Designing a nanobody against 7,8-dihydroneopterin aldolase

A tryptophan on a strand near the end of the chain was the bulkiest landmark of an otherwise largely helical site on 7,8-dihydroneopterin aldolase from a Chitinophagales bacterium. The binder was a 120-residue nanobody, and a script chose its mutations, applying each set to the best design so far, the baseline. Nobody measured binding: all structures and outcomes here were computed predictions.

Target sequence: MIIALEGMIFHARIGYYDEEQLLRNKIEVSVEVTIDSNVKEPMDDIDTTINYENVYELIKNIVSEPSKLIESLVKKIILQIASGYPSAKSIKVRVAKINPPLSGQVERVWVKEEWVQGV

Starting nanobody, numbered sequentially along the chain: QVQLQESGGGLVQAGGSLRLSCAASGSSLDILNMGWYRQAPGKQRELVAAILVGTFPIYANSVKGRFTISRDNAANTVYLQMNSLKPEDTAVYYCNVVAEVGGLQIETYWGQGTQVTVSS

Modelled complex:
Amino acid sequence: MIIALEGMIFHARIGYYDEEQLLRNKIEVSVEVTIDSNVKEPMDDIDTTINYENVYELIKNIVSEPSKLIESLVKKIILQIASGYPSAKSIKVRVAKINPPLSGQVERVWVKEEWVQGV
Amino acid sequence: QVQLQESGGGLVQAGGSLRLSCAASGSSLDILNMGWYRQAPGKQRELVAAILVGTFPIYANSVKGRFTISRDNAANTVYLQMNSLKPEDTAVYYCNVVAEVGGLQIETYWGQGTQVTVSS
Repeated sequence: MIIALEGMIFHARIGYYDEEQLLRNKIEVSVEVTIDSNVKEPMDDIDTTINYENVYELIKNIVSEPSKLIESLVKKIILQIASGYPSAKSIKVRVAKINPPLSGQVERVWVKEEWVQGV
Repeated sequence: QVQLQESGGGLVQAGGSLRLSCAASGSSLDILNMGWYRQAPGKQRELVAAILVGTFPIYANSVKGRFTISRDNAANTVYLQMNSLKPEDTAVYYCNVVAEVGGLQIETYWGQGTQVTVSS
């Protein structure tokens, strides 16, 4: 079974230089978690399954702290979901910086990573 | 390698309180979360509470409002304050630590367990 939170919007302190971190940047986070179908999880028992509200709050807390690189943010989100949800077989995370400060007009720059349990 | 030292279990009357503690020691690992699981006789081990990313707590529904998890990052110690204890809280409580061991690899460490018994 695949559970996803797509298009989560945050205004984060992210950038390699101190000047960039003074400005909050609009970022979009998307997460996709594949869970083990052999685990019987009742629809009503949100504490023994992946809880969408808890995953969102976890990501919100991660992005509330300053980061230099979106790659670091992606890694941190993956590791925290993997550590908090042992039923996760794989985790895909994408973090996009919206309207990044480049010399040209670019709508978004993003990094995506996949984590697979046992690999 | 991480070593876990648990304390604080015991026998208590219903409505009473206990405080569990678990100290993690060992090589400088990046600890990702610390928490508590419990296992009653004949049941599967279940999550009680965990602290993720700094001070972000998660709780099982059965303990919300009664149990409080906290973490002392300087001492690498996690605490579980258990209030309004009920006989169904009777179980062996296990400390759990998850750490990054390089790259995107994680390791899970378990304590020996501490018995909590709640009499009516």

Trial 1. The binder bearing p.Val53Asn in CDR2 was predicted to engage the target far more tightly than the starting design, which could not be placed reliably. Asn53 hydrogen-bonded to the target's Asn61, lay against Ile62 and Gln80, and formed a backbone hydrogen bond with Gln80. An amide can donate and accept hydrogen bonds where valine offers only hydrocarbon, which probably suited this partly polar helical surface. The mutant became the baseline.

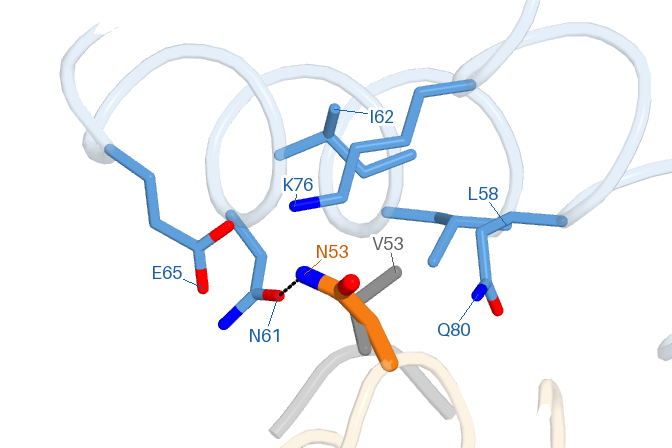
Close-up of p.Val53Asn near target Asn61, Ile62 and Gln80, with the old side chain gray, the new one orange and target residues blue. These views use one predicted model apiece and draw its polar contacts as dashes; the text goes by what most predictions agree on, which may be fewer bonds.

Trial 2. When p.Asn53Glu in CDR2 was introduced with p.Val98Asn and p.Glu100Tyr in CDR3, predicted binding weakened sharply. No dependable pose remained. Besides Asn53's hydrogen bonds, the baseline had Val98 against the target's Ser83 and Glu100 against Leu79. A negative charge near the target's Glu65 may have been unwelcome, but any of the three mutations could have been responsible.

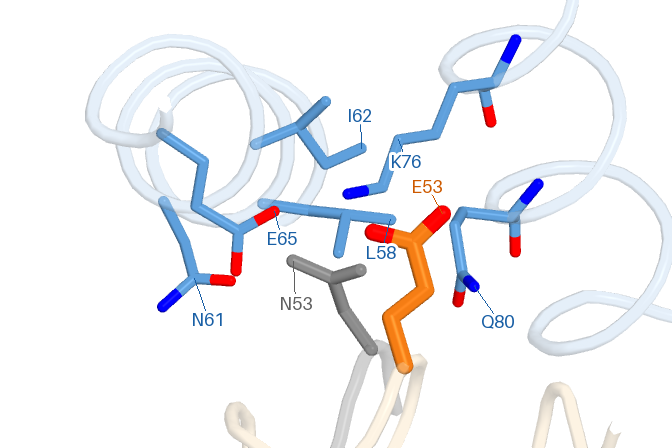
The p.Asn53Glu variant overlaid on the baseline's pose, near target Asn61, Glu65, Lys76 and Gln80.

Trial 3. Taking on p.Phe56Asp in CDR2 cost the binder a great deal of predicted binding. Phe56 had rested across the target's Glu57, Leu58 and Asn61, whereas the mutant found no settled position. Aspartate probably failed to replace the ring's cover over Leu58, and its charge may have repelled Glu57.

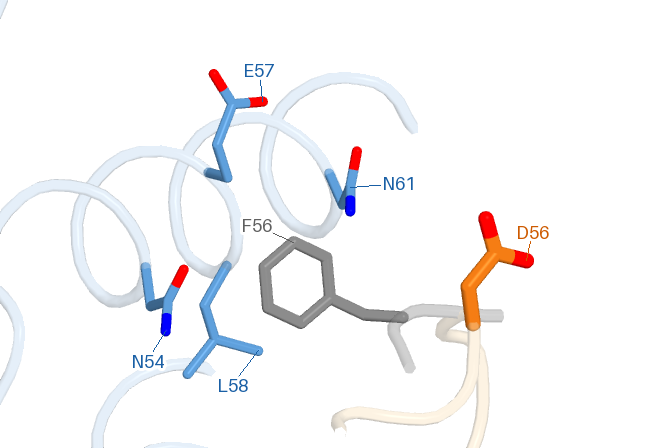
Close-up of p.Phe56Asp with target Asn54, Glu57, Leu58 and Asn61.

Trial 4. Introduced into the baseline, p.Leu32His in CDR1 produced a large loss in computed binding. Leu32 had nestled against the target's Leu79 and Ser83, with a backbone hydrogen bond to Gln80. With histidine the complex became uncertain, suggesting that a flat, polar ring was a poor substitute for leucine beside Leu79.

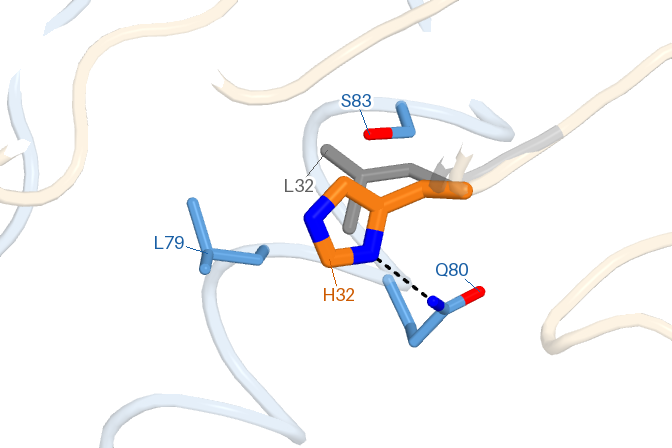
Close-up of p.Leu32His with target Leu79, Gln80 and Ser83.

Trial 5. With p.Leu32Ile in CDR1, and p.Leu52Ile and p.Tyr59Phe in CDR2, the binder appeared in the model to bind far less tightly. No convincing arrangement emerged. Leu32 had met the target's Leu79 and Ser83, Leu52 had covered Leu58 and Gly84, and Tyr59 had only grazed Asp47 and Thr48. Isoleucine branches closer to the backbone than leucine, so shape may have mattered, although no mutation was isolated.

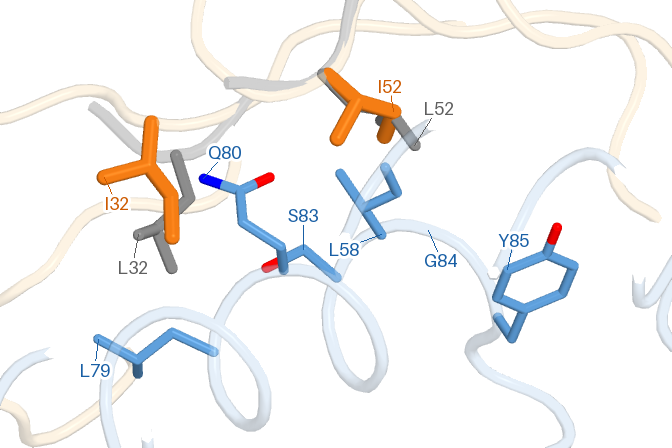
Close-up of p.Leu52Ile and p.Leu32Ile with target Leu58, Leu79, Ser83 and Gly84.

Trial 6. For mutant p.Asn53Ser, predicted binding was greatly diminished. The contacts that Asn53 had made with the target's Asn61, Ile62 and Gln80 gave way to an unresolved pose. Polarity alone seemed insufficient here, perhaps because serine's short hydroxyl side chain could not reach the same partners.

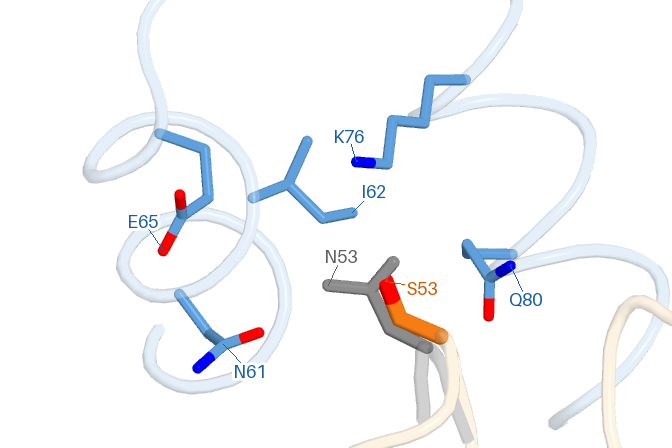
Close-up of p.Asn53Ser with target Asn61, Ile62, Glu65, Lys76 and Gln80.

Trial 7. The binder bearing p.Asn33Ser in CDR1 was predicted to engage the target more tightly than the baseline did. Asn33 had hydrogen-bonded to both the backbone and side chain of the target's Ser83; Ser33 kept only the backbone bond. The binder's Leu32 gained contact with Gln80, and its Ile106 with Trp115, while its Leu47, Asn61 and Lys64 lost contacts around the target's Asp45, Asp47 and Thr48. The smaller side chain may have let the loops settle closer. This became the baseline.

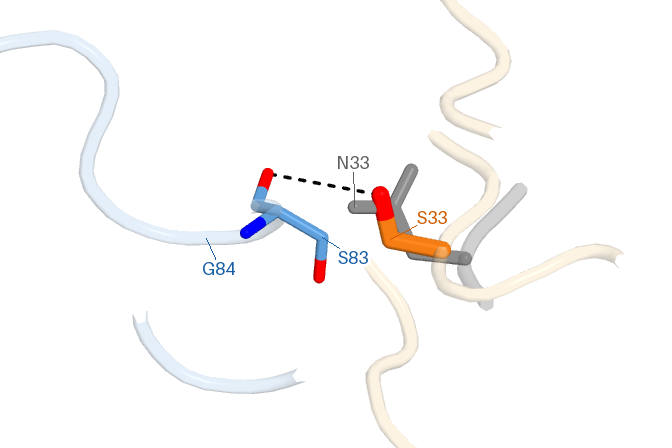
Close-up of p.Asn33Ser with target Ser83 and Gly84.

Trial 8. When p.Leu52Phe in CDR2 was introduced with p.Leu104Phe and p.Ile106Phe in CDR3, modelled binding fell steeply. Leu104 had lain against the target's Lys75, Leu79 and Glu113, with a backbone hydrogen bond to Trp115. Ile106 had touched Ala82 and Trp115, and Leu52 had sat over Leu58 and Gly84. The mutant could not be positioned with confidence, possibly because one or more rings were too bulky.

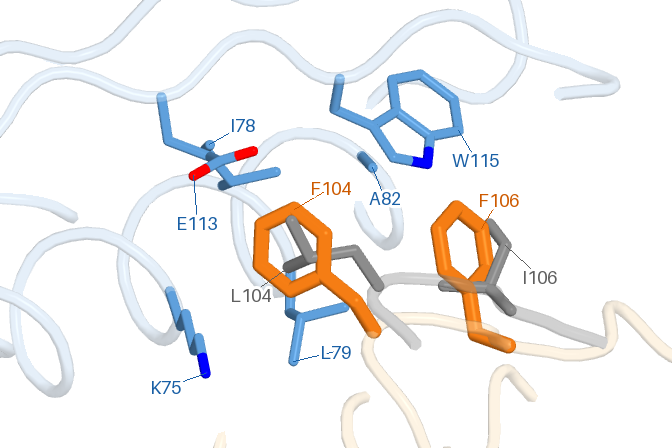
Close-up of p.Leu104Phe and p.Ile106Phe with target Lys75, Leu79, Ala82, Glu113 and Trp115.

Trial 9. Taking on p.Ser28Thr in CDR1 left predicted binding about the same. Neither residue made lasting contact with the target, so the extra methyl group presumably had nothing to act on. The baseline kept serine.

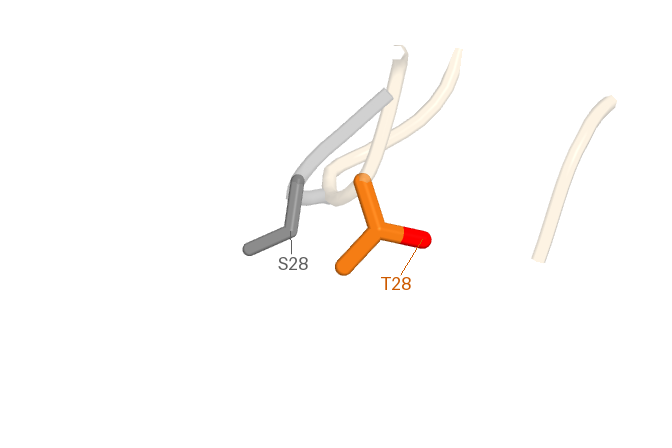
Close-up of p.Ser28Thr, with no target residue near enough to draw.

Trial 10. Introduced together into the baseline, p.Leu52Met, p.Asn53Gly and p.Val98Leu produced a severe loss in predicted binding. The pose was no longer well defined. In this baseline, Asn53 hydrogen-bonded to the target's Glu65 and Lys76 as well as Asn61, and glycine had no side chain to do so. That was a likely cause, though the changes over Leu58 and Gly84 (position 52) and Ser83 (position 98) may have contributed.

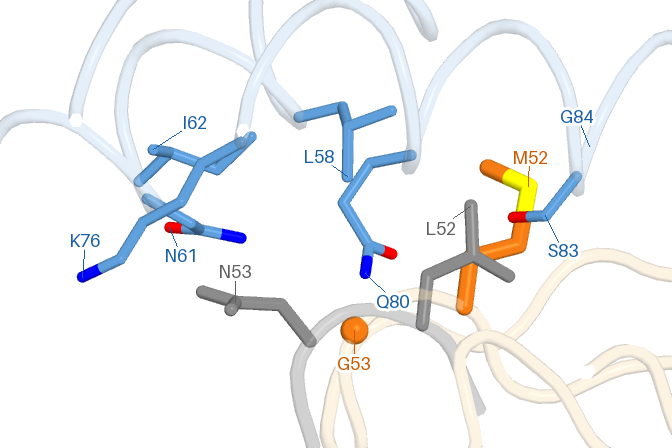
Close-up of p.Asn53Gly and p.Leu52Met with target Leu58, Asn61, Lys76, Gln80 and Gly84.

Trial 11. With p.Ser33Gly, p.Leu52Ala and p.Ile106Leu, the binder's computed hold on the target appeared much weaker. It had no trustworthy placement. The mutations removed the hydroxyl beside the target's Ser83, shortened the side chain over Leu58 and Gly84, and reshaped the one against Ala82 and Trp115. Lost packing was a plausible explanation, but the effects could not be separated.

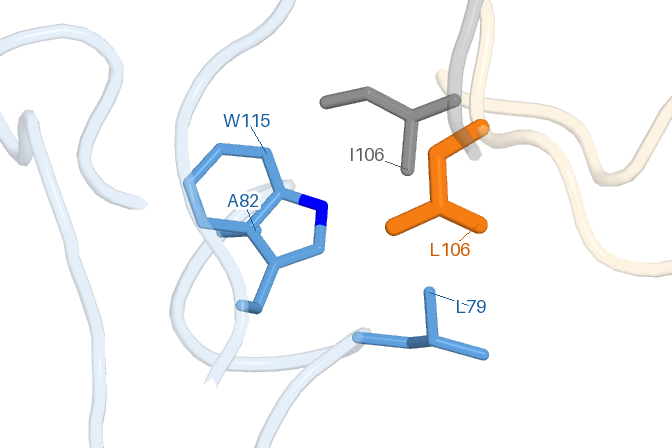
The p.Ile106Leu variant overlaid on the baseline's pose, near target Leu79, Ala82 and Trp115.

Trial 12. For mutant p.Leu52Arg, expected binding was sharply reduced. Leucine's fit against the target's Leu58 and Gly84 disappeared along with any reliable pose. A long, charged side chain probably suited that nonpolar spot badly. Together with the earlier combinations at position 52, this hinted that leucine's size and shape mattered too.

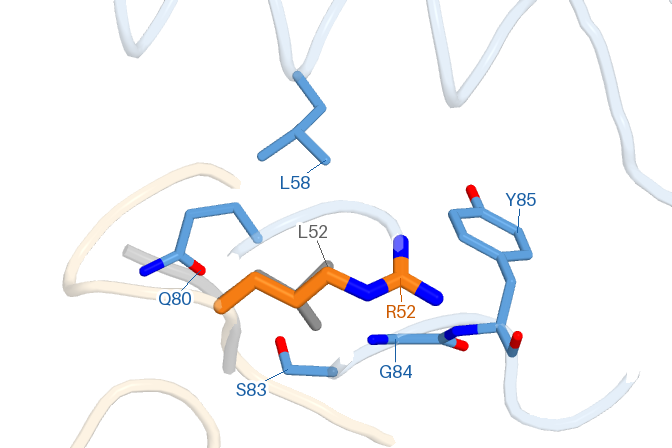
The p.Leu52Arg variant overlaid on the baseline's pose, near target Leu58, Gly84 and Tyr85.

Trial 13. The binder bearing p.Gln105Lys in CDR3 was predicted to engage the target about as tightly as the baseline did. Gln105 had no persistent partner, and lysine merely brushed the target's Leu79 and Val119, apparently too lightly to matter. The baseline was unchanged.

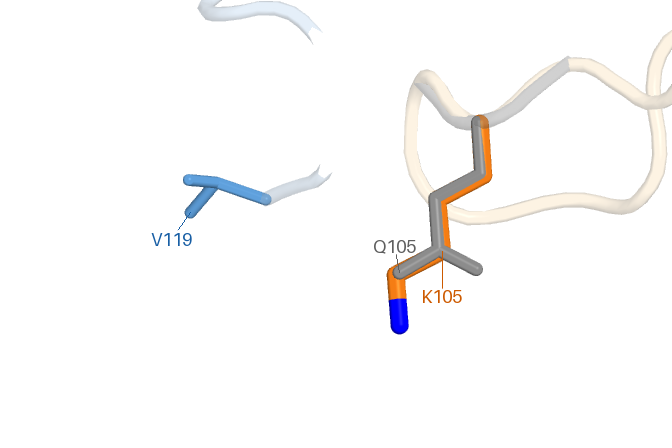
Close-up of p.Gln105Lys with target Val119.

Trial 14. When p.Asn53Ile was introduced, predicted binding weakened drastically. Ile53 still leaned on the target's Gln80, but the position lost all its hydrogen bonds and its contact with Ile62. The binder's Leu32 also let go of Gln80, and its Thr55 lost a hydrogen bond to the target's Asn61. Isoleucine is roughly asparagine's size, so the amide itself seemed to be what held this region together.

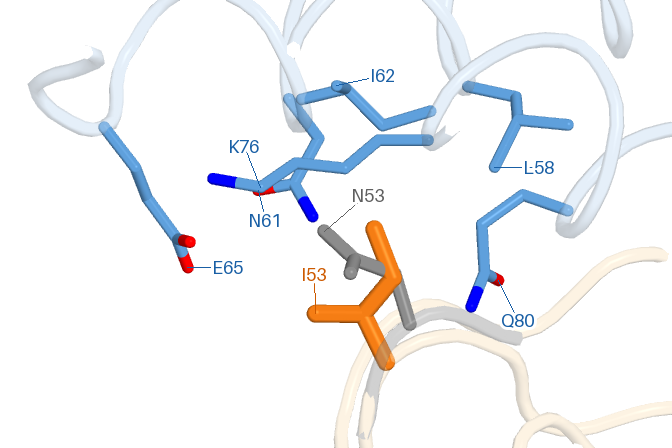
Close-up of p.Asn53Ile with target Asn61, Ile62, Glu65, Lys76 and Gln80.

Trial 15. Taking on p.Leu32Arg, p.Leu104Ile and p.Ile106Val brought a large drop in modelled binding. No clear binding mode survived. Leu32 and Leu104 had both touched the target's Leu79, and Ile106 had met Ala82 and Trp115. The charge at position 32 was a suspect, given the histidine result, but the altered CDR3 shapes could also have hurt.

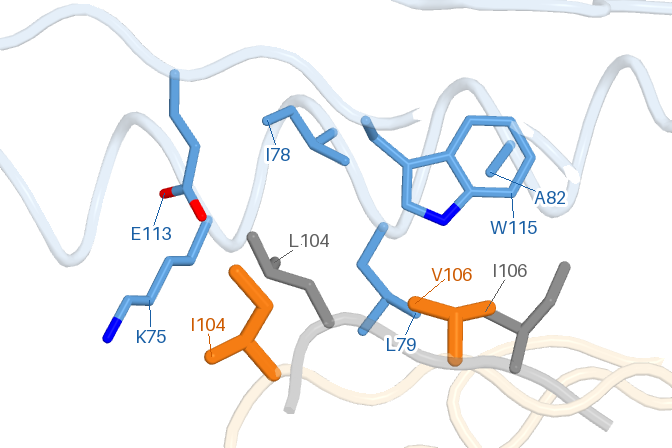
Close-up of p.Leu104Ile and p.Ile106Val with target Leu79, Ala82, Glu113 and Trp115.

Trial 16. Introduced into the baseline, p.Gly54Lys and p.Ile58Met in CDR2, with p.Gln105Lys in CDR3, produced a gain in predicted binding. Ile58 had only skimmed the target's Gly84, whereas the longer, flexible methionine settled against the ring of Tyr85. Position 54 made no consistent contact before or after, and Lys105, neutral alone, again just brushed Leu79 and Val119. Methionine was the likeliest contributor, though it was never tested by itself. All three were kept.

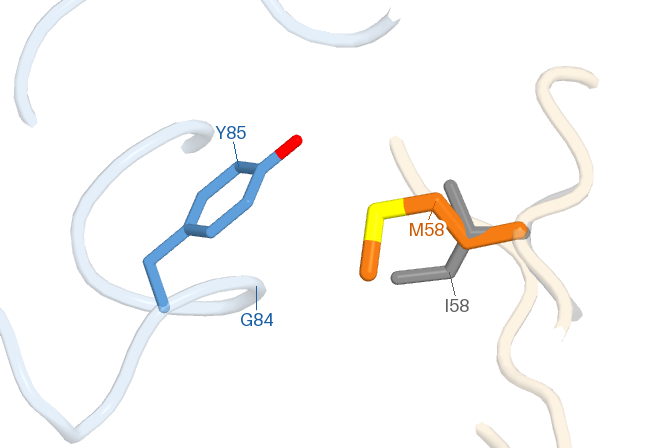
Close-up of p.Ile58Met with target Gly84 and Tyr85.

That design was the best overall, carrying p.Asn33Ser, p.Val53Asn, p.Gly54Lys, p.Ile58Met and p.Gln105Lys. It had a confidently modelled interface and was predicted to bind far better than the start.

Final nanobody: QVQLQESGGGLVQAGGSLRLSCAASGSSLDILSMGWYRQAPGKQRELVAAILNKTFPMYANSVKGRFTISRDNAANTVYLQMNSLKPEDTAVYYCNVVAEVGGLKIETYWGQGTQVTVSS

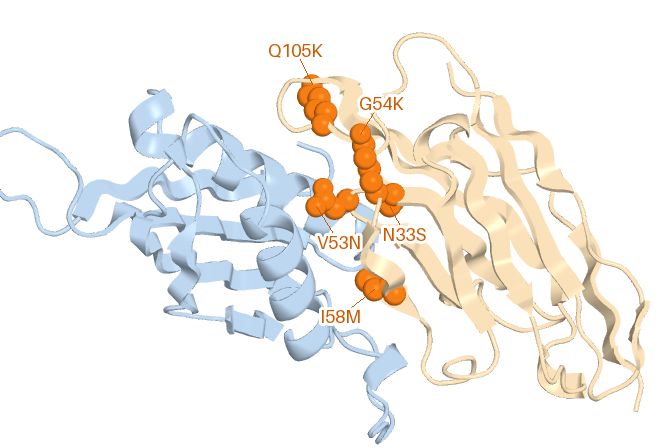
The whole final complex, with the target pale blue, the binder pale orange and side chains differing from the start as orange spheres.

For this target, the predictions favored a polar anchor surrounded by well-fitted nonpolar side chains. The anchor was the binder's Asn53, which in the final design hydrogen-bonded to the target's Asn61 and Lys76 and made a backbone hydrogen bond with Gln80. The binder's Thr55 also bonded to Asn61. Around them, the models preferred leucine at binder position 32 against Leu79, leucine at 52 over Leu58 and Gly84, phenylalanine at 56 across Glu57 and Leu58, and a small serine at 33 beside Ser83. Methionine at 58 against Tyr85 looked promising.

In CDR3, Leu104 and Ile106 held the area around the target's Trp115, while Val98 and Glu100 touched Ser83 and Leu79. These were changed only in combinations, so their individual requirements remained less certain. The predictions argued against replacing Asn53, putting a charge at 52 or 56, or placing a polar ring at 32. They also suggested caution with even modest reshaping of the contacting leucines, while positions 28 and 105 tolerated the substitutions tried.